Engineer: The target is a toxin from Sphingomonadales: MTVAVSFATAAERDLAEISTYTEAEWGASQAKAYLLAIADAIDRIAAFPGIGSPINDVRSGYRKFRVESHNLYYRHRGTGIEIVRILHQRADHSPKL

The starting minibinder is: MKRRRGRPRAVPSAIQGVLRLRRIRRAYAGDPALAERRVAEGRRTLLERMSPEERAFFLFLVQ

Computed backbone of the complex, before any changes:
Amino acid sequence: MTVAVSFATAAERDLAEISTYTEAEWGASQAKAYLLAIADAIDRIAAFPGIGSPINDVRSGYRKFRVESHNLYYRHRGTGIEIVRILHQRADHSPKL
Amino acid sequence: MKRRRGRPRAVPSAIQGVLRLRRIRRAYAGDPALAERRVAEGRRTLLERMSPEERAFFLFLVQ
């Protein structure tokens, strides 16, 4: 049984940017494969929300899960999970408060 | 694949559609014939509610 998945507005923008970038750099077939790999990772998170690594030193209650060259950042939201950001693994993800 | 102005929702909507069809298939895993029927019904419902841009991207992902 998998839990419900939602996307924060910022994560929706991150997805759109990844789609545009991957298509521009590698073409439609590779962009499709990349986005489906992200969908697979989200499916795994929804099945096992504890699968990602906690990042409590950066943001309490958040976890990250690597897929391809990106990290999925997520948290529990109600009885499901919320994908809050999808950032390139080399991006500075420390929040400025 | 073309990007239209406005809200950048086609990609996340398409991904949510993929995830929903997978959830349906898993919920009926014990009855493959029923699972296929429910997935087909789910796909029709998703397509009916999607904008043309969302529909195109969703079909791109599942085909």

Analyst: All structures and outcomes here are computed predictions, not measurements.

Engineer: Does Arg22Glu/Phe57Tyr in the binder strengthen binding?

Analyst: No, predicted binding stays about the same. Position 22, in helix 1, loses its salt bridges to target Asp40 and Asp43. Position 57, in helix 3, trades packing against target Leu35 for a hydrogen bond to Ser19. The starting design remains the incumbent.

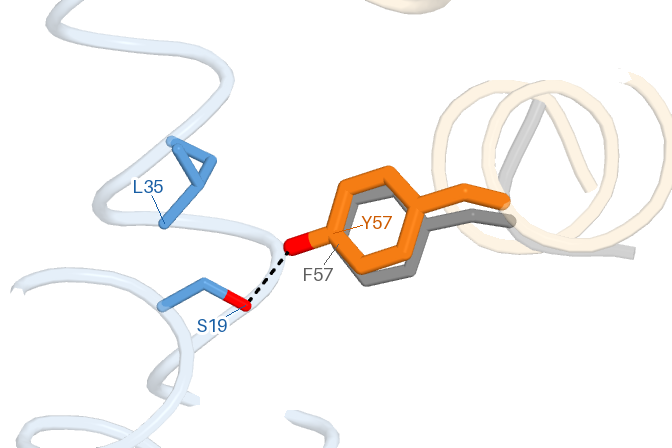
Phe57Tyr is shown near target Ser19 and Leu35, with the old side chain gray, the new one orange and target residues blue. Each close-up shows one of several predicted models, with close polar atoms joined by dashes; the description keeps to bonds found in a majority of the models.

Engineer: If the Gln16Leu variant were built, would it beat the incumbent?

Analyst: Most likely, yes, according to the prediction. This helix 1 position gives up a hydrogen bond to the backbone of target Val5 but now rests against both Val5 and Phe7, a nonpolar patch that probably suits leucine. This variant becomes the incumbent.

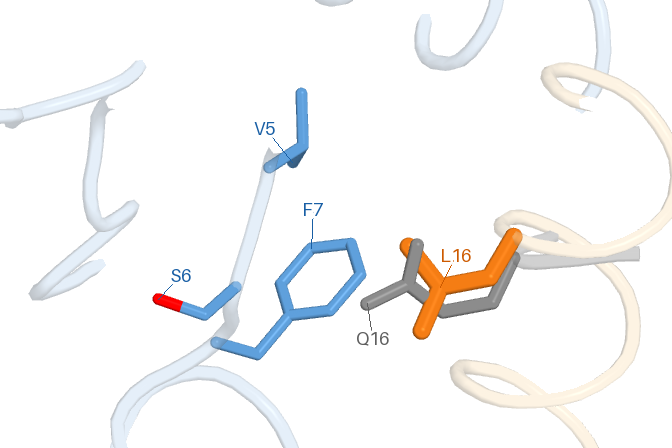
Gln16Leu is shown with target Val5, Ser6 and Phe7.

Engineer: Briefly, Arg23Tyr/Leu61Gln and binding?

Analyst: A large predicted loss. In the incumbent, Arg23 in helix 1 hydrogen-bonds to target Thr2 and the Val3 backbone, while Leu61 in helix 3 lies against target Lys32, Leu35 and Leu36. The variant cannot be placed reliably, so its contacts offer no explanation.

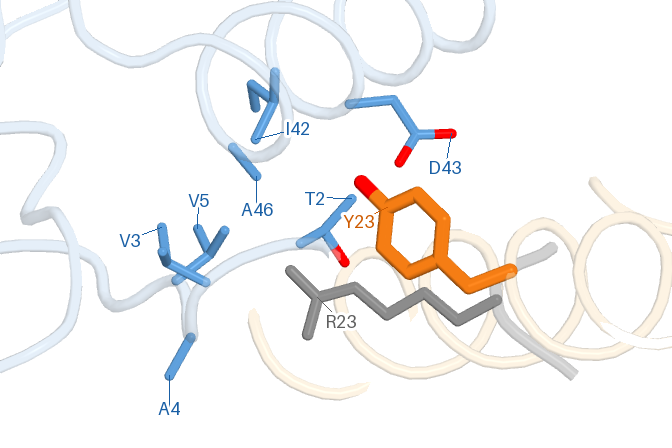
Arg23Tyr is overlaid on the earlier pose, near target Thr2, Val3 and Asp43.

Engineer: Quick question: does Arg7Tyr make it bind better?

Analyst: No, modelled binding is about level. Neither side chain holds a steady contact from this spot early in helix 1, although binder Arg9 loses its salt bridge to target Glu12.

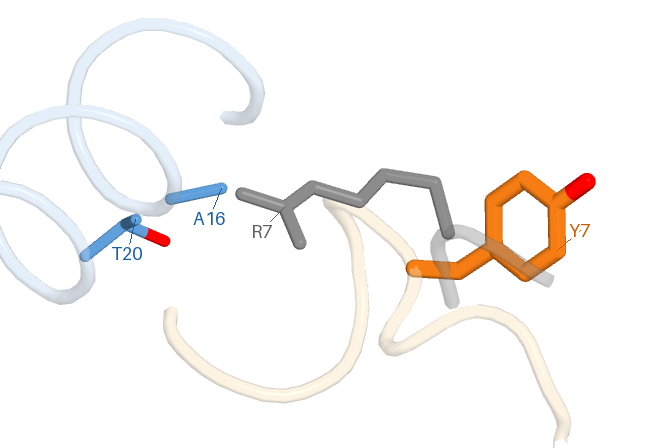
Arg7Tyr is shown with target Ala16 and Thr20.

Engineer: Does Leu16Trp strengthen binding?

Analyst: No, predicted binding weakens. Tryptophan keeps target Phe7 but loses Val5, and binder Pro12 loses contact with target Phe7 and Leu15. The large ring may fit this patch less neatly than leucine.

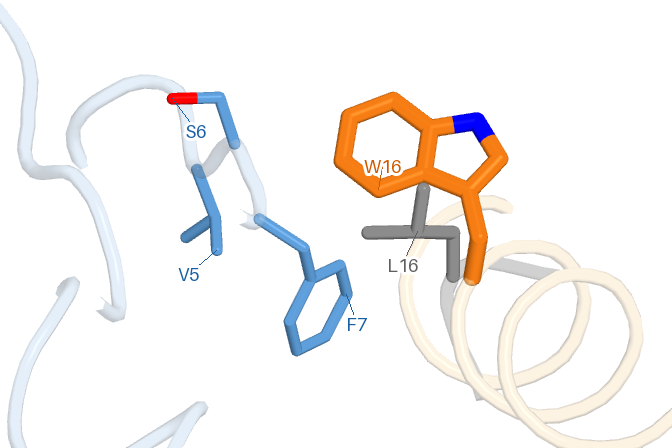
Leu16Trp is shown with target Val5, Ser6 and Phe7.

Engineer: Would Arg22Gln/Arg23Ala beat the incumbent?

Analyst: Probably not; they are predicted to be even. The salt bridges to target Asp40 and Asp43 and the hydrogen bonds to Thr2 and Val3 give way to glancing contacts. Those polar links appear dispensable, though a new contact between binder Val18 and target Leu36 may compensate.

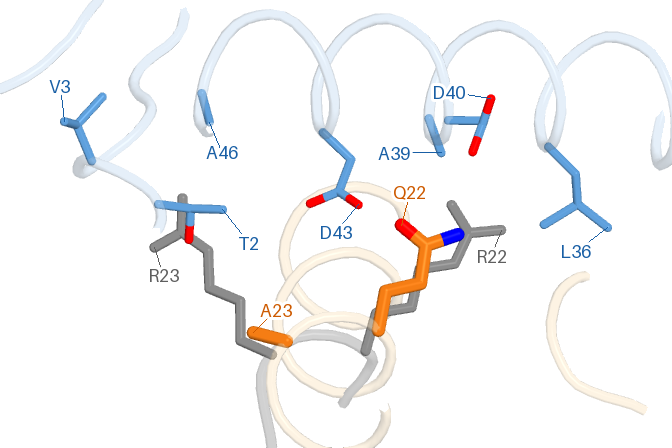
Arg22Gln/Arg23Ala is shown with target Thr2, Val3, Asp40 and Asp43.

Engineer: In short, what does Leu19Ala do to binding?

Analyst: It impairs it in the prediction. Leucine reaches from helix 1 to target Ala39, Ile42 and Asp43, whereas alanine misses Ala39. Binder Arg22 also loses its bridge to target Asp43. A methyl group probably leaves this site underfilled.

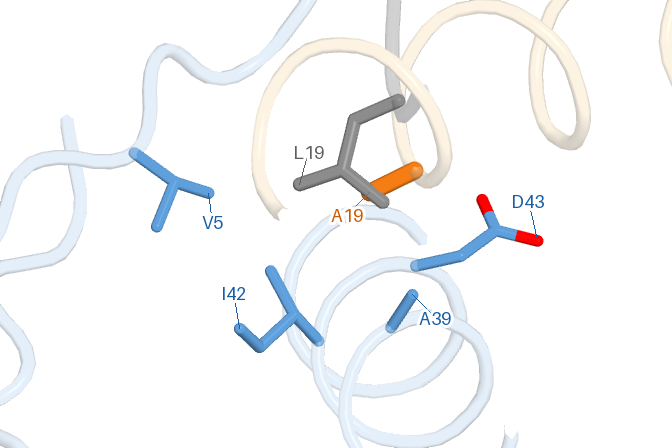
Leu19Ala is shown with target Ala39, Ile42 and Asp43.

Engineer: Does Arg22Tyr/Leu61Trp make it bind better?

Analyst: No, it is predicted to bind worse, and the pose shifts. Tyr22 leaves the target's aspartates for its Leu35 and Leu36. Trp61 gives up those leucines and sits against target Ser19, Glu23, Ala31 and Lys32. The added bulk may force the rearrangement, but neither replacement can be singled out.

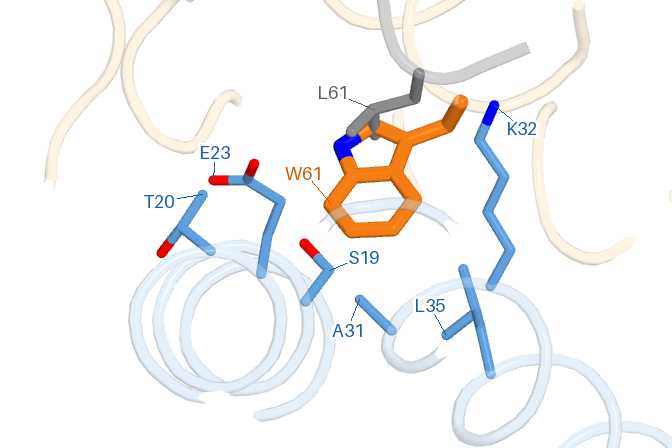
Leu61Trp is shown near target Ser19, Glu23 and Lys32, with the old binder overlaid on the new pose.

Engineer: Does Ala56Glu strengthen binding?

Analyst: No, computed binding stays about the same. This helix 3 position has no lasting contact with the target as either residue, so the charge probably has little to act on.

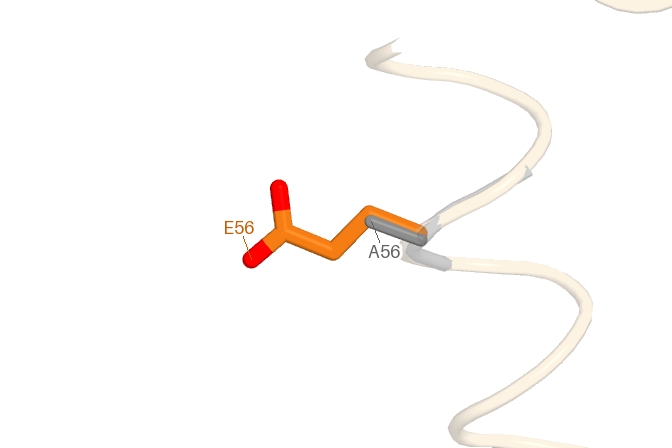
Ala56Glu is shown with no target residue close enough to draw.

Engineer: Assuming Arg22Tyr/Phe57Arg were built, would it beat the incumbent?

Analyst: Probably not; it is predicted to fall far short. It removes the arginine that pairs with target Asp40 and Asp43 and puts a charge where phenylalanine meets target Leu35. Either could hurt, but there is no trustworthy pose to interpret.

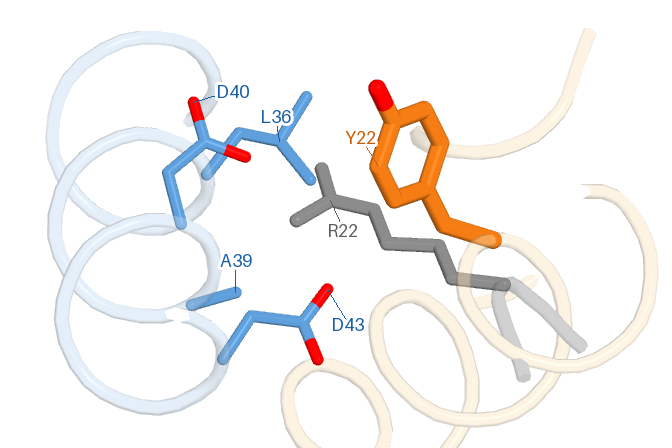
Arg22Tyr is overlaid on the earlier pose, near target Leu36, Asp40 and Asp43.

Engineer: Briefly, Arg7Glu and binding?

Analyst: Essentially no predicted effect. Like arginine and tyrosine, glutamate finds no stable partner here. Binder Arg9 again loses its bridge to target Glu12, which suggests that this pairing contributes little.

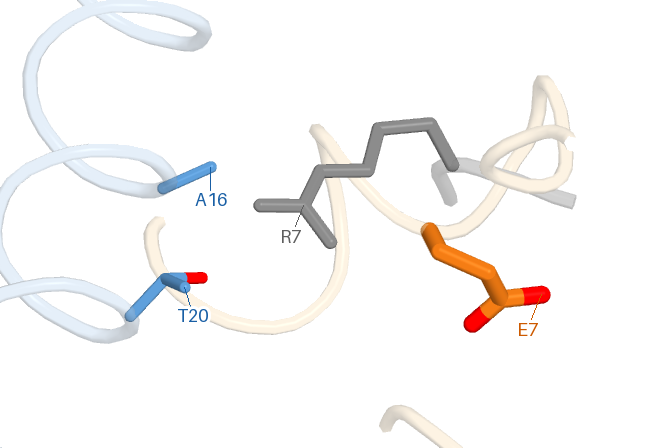
Arg7Glu is shown with target Ala16 and Thr20.

Engineer: Quick question: does Arg9Leu/Val11Phe improve binding?

Analyst: No, predicted binding drops. Both helix 1 positions disengage, 9 from target Glu12 and 11 from target Leu15, Ser19 and Leu35. Since the salt bridge seems expendable, the loss of valine's compact packing is the likelier cause, though no variant isolates it.

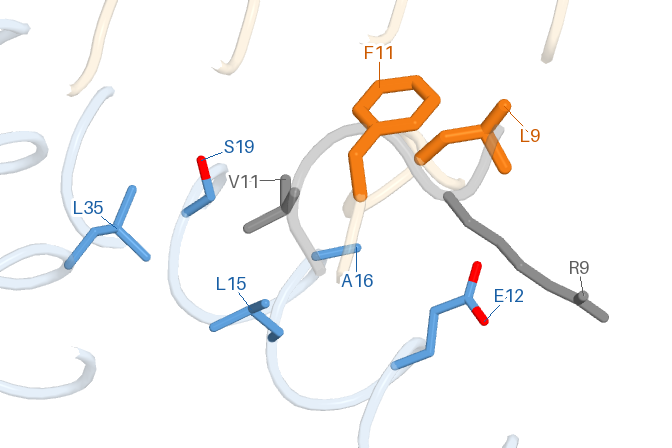
Arg9Leu/Val11Phe is shown with target Glu12, Leu15, Ser19 and Leu35.

Engineer: Does Val18Leu/Phe60Glu strengthen binding?

Analyst: No, modelled binding gets weaker. Position 18 in helix 1 only grazes the target either way. In helix 3, Glu60 keeps the backbone hydrogen bond to target Lys32 but lacks the ring's packing against Ala28 and Lys32. That loss plausibly matters, although the two replacements are not separated.

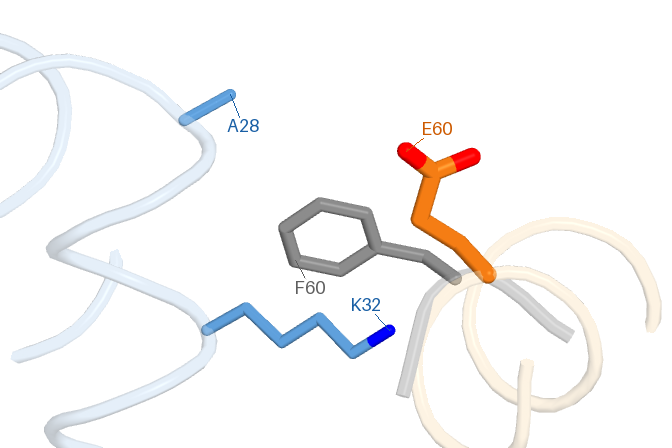
Phe60Glu is shown with target Ala28 and Lys32.

Engineer: Would an Ile15Phe variant outdo the incumbent?

Analyst: Probably not; the prediction has them even. Isoleucine in helix 1 touches target Leu35 and Ala39, and phenylalanine adds Phe7, Leu15, Ile38 and Ile42. However, binder Pro12 and Leu16 lose some of their own packing, which may cancel the gain.

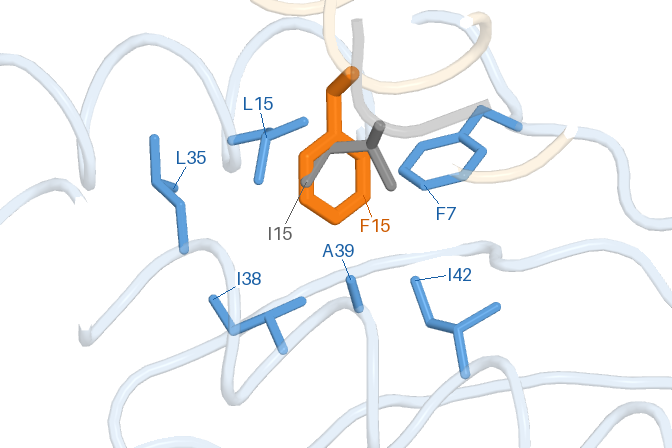
Ile15Phe is shown with target Phe7, Leu15, Leu35, Ile38, Ala39 and Ile42.

Engineer: And Ile15Val, in brief?

Analyst: It impairs predicted binding. Valine keeps target Ala39 and picks up Leu15 but loses Leu35, while binder Leu61 loses target Leu36. This hydrophobic site seems to accept extra volume more readily than a reduction.

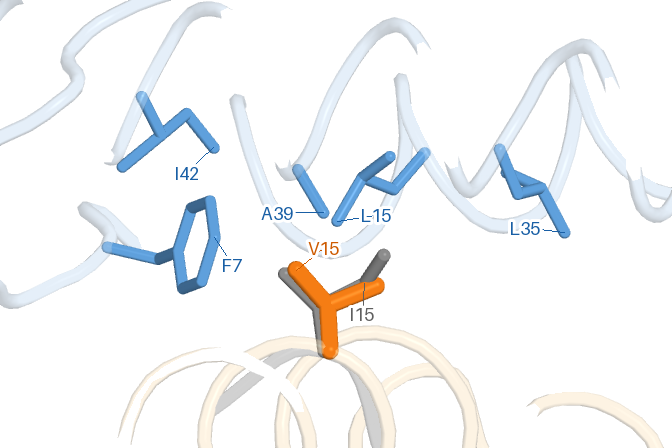
Ile15Val is shown with target Leu15, Leu35 and Ala39.

Engineer: Does Leu19Tyr make it bind better?

Analyst: No, it is expected to bind worse. Tyrosine hydrogen-bonds to the backbone of target Val3 and touches Val5, Asp43 and Ala46, but abandons Ala39 and Ile42. Together with the alanine result, this suggests that the site prefers a medium-sized aliphatic side chain.

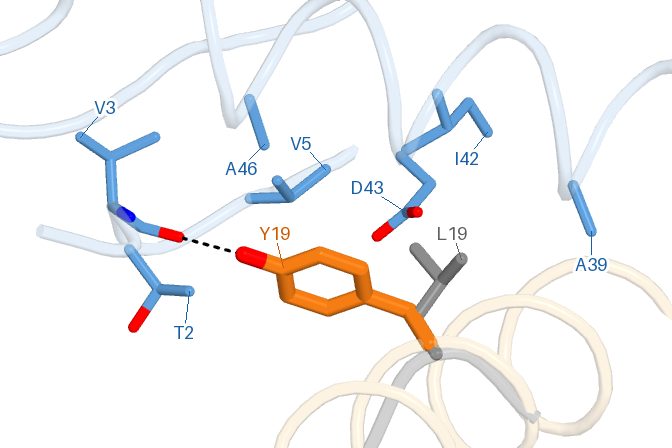
Leu19Tyr is shown with target Val3, Val5, Ala39, Ile42 and Ala46.

Engineer: Does Pro8Glu/Arg22Lys strengthen binding?

Analyst: Yes, predicted binding strengthens. Early in helix 1, where proline has no steady contact, Glu8 lies against target Arg13 and Ala16. Lys22 keeps the salt bridge to target Asp40 but only touches Asp43. Binder Arg7 now hydrogen-bonds to target Ser19 and pairs with Glu23. Engaging this end of the helix may explain the gain, but neither replacement is tested alone. Both carry forward in the new incumbent.

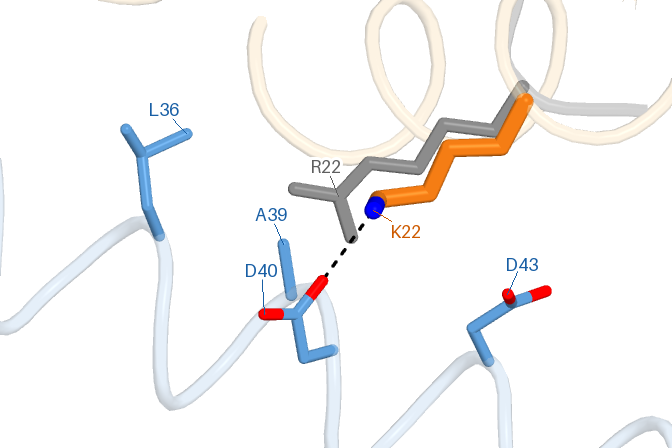
Arg22Lys is shown with target Asp40 and Asp43.

Engineer: If Pro12Ala were built, would it beat that incumbent?

Analyst: Probably not; computed binding is about equal. Alanine in helix 1 keeps target Phe7 and Glu12 while losing Leu15, so a small side chain seems sufficient. Binder Arg7 also loses its bridge to target Glu23 without evident cost.

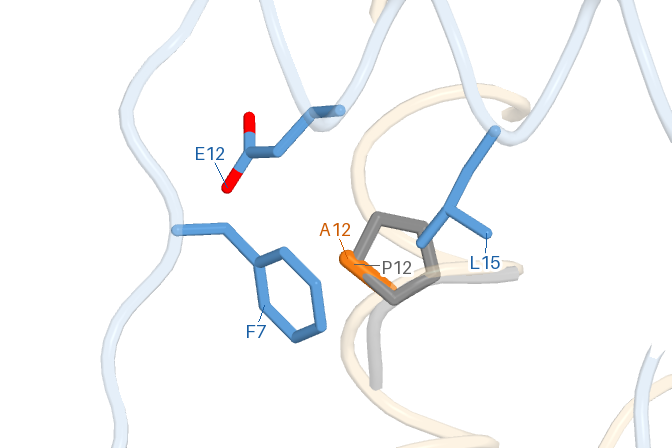
Pro12Ala is shown with target Phe7, Glu12 and Leu15.

Engineer: Briefly, Gln63Asn and binding?

Analyst: No appreciable predicted effect. The binder's terminal loop residue hydrogen-bonds to target Lys32 through its backbone in both cases, so side-chain length probably matters little.

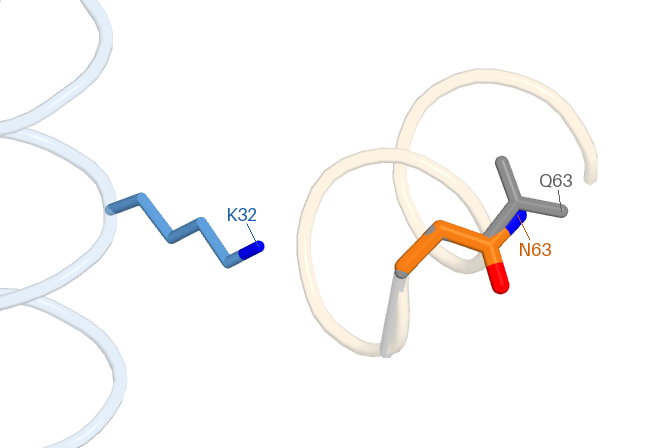
Gln63Asn is shown with target Lys32.

Engineer: Which design is best overall?

Analyst: The one carrying Pro8Glu/Gln16Leu/Arg22Lys, which is predicted to bind better than the start and has a confidently modelled interface. Its sequence is: MKRRRGRERAVPSAILGVLRLKRIRRAYAGDPALAERRVAEGRRTLLERMSPEERAFFLFLVQ

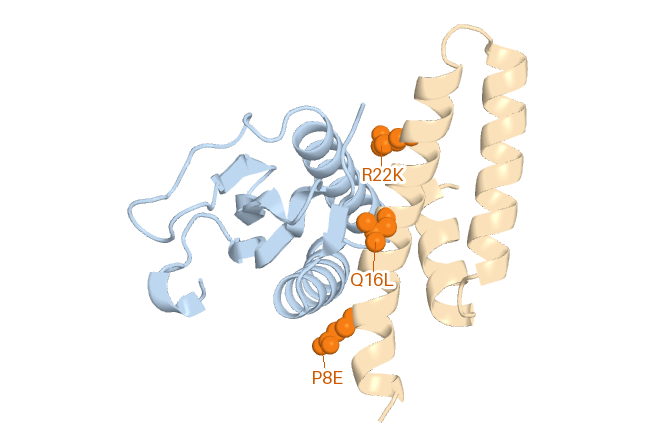
The final complex is shown with the target pale blue, the binder pale orange and the Pro8Glu/Gln16Leu/Arg22Lys side chains as orange spheres.

Engineer: What does this target want from a binder?

Analyst: The predictions favor a well-fitted hydrophobic face on helix 1. Binder Val11, Pro12, Ile15, Leu16 and Leu19 cover target Val5, Phe7, Leu15, Leu35, Ala39 and Ile42. Leucine does best among the residues tried at binder positions 16 and 19, position 15 accepts isoleucine or phenylalanine, and position 12 accepts proline or alanine. On helix 3, nonpolar Phe57, Phe60 and Leu61 cover target Ala28, Lys32, Leu35 and Leu36, though the evidence there comes only from paired replacements.

Around that core, the predictions favor binder Glu8 and Lys22 together, facing target Arg13 and Asp40 respectively, while individual salt bridges often look dispensable. They argue against shrinking binder position 15 or 19, and against tryptophan at 16 or tyrosine at 19. With less certainty about which replacement is responsible, they also disfavor phenylalanine at 11, tyrosine at 22 or 23, arginine at 57, glutamate at 60, and glutamine or tryptophan at 61.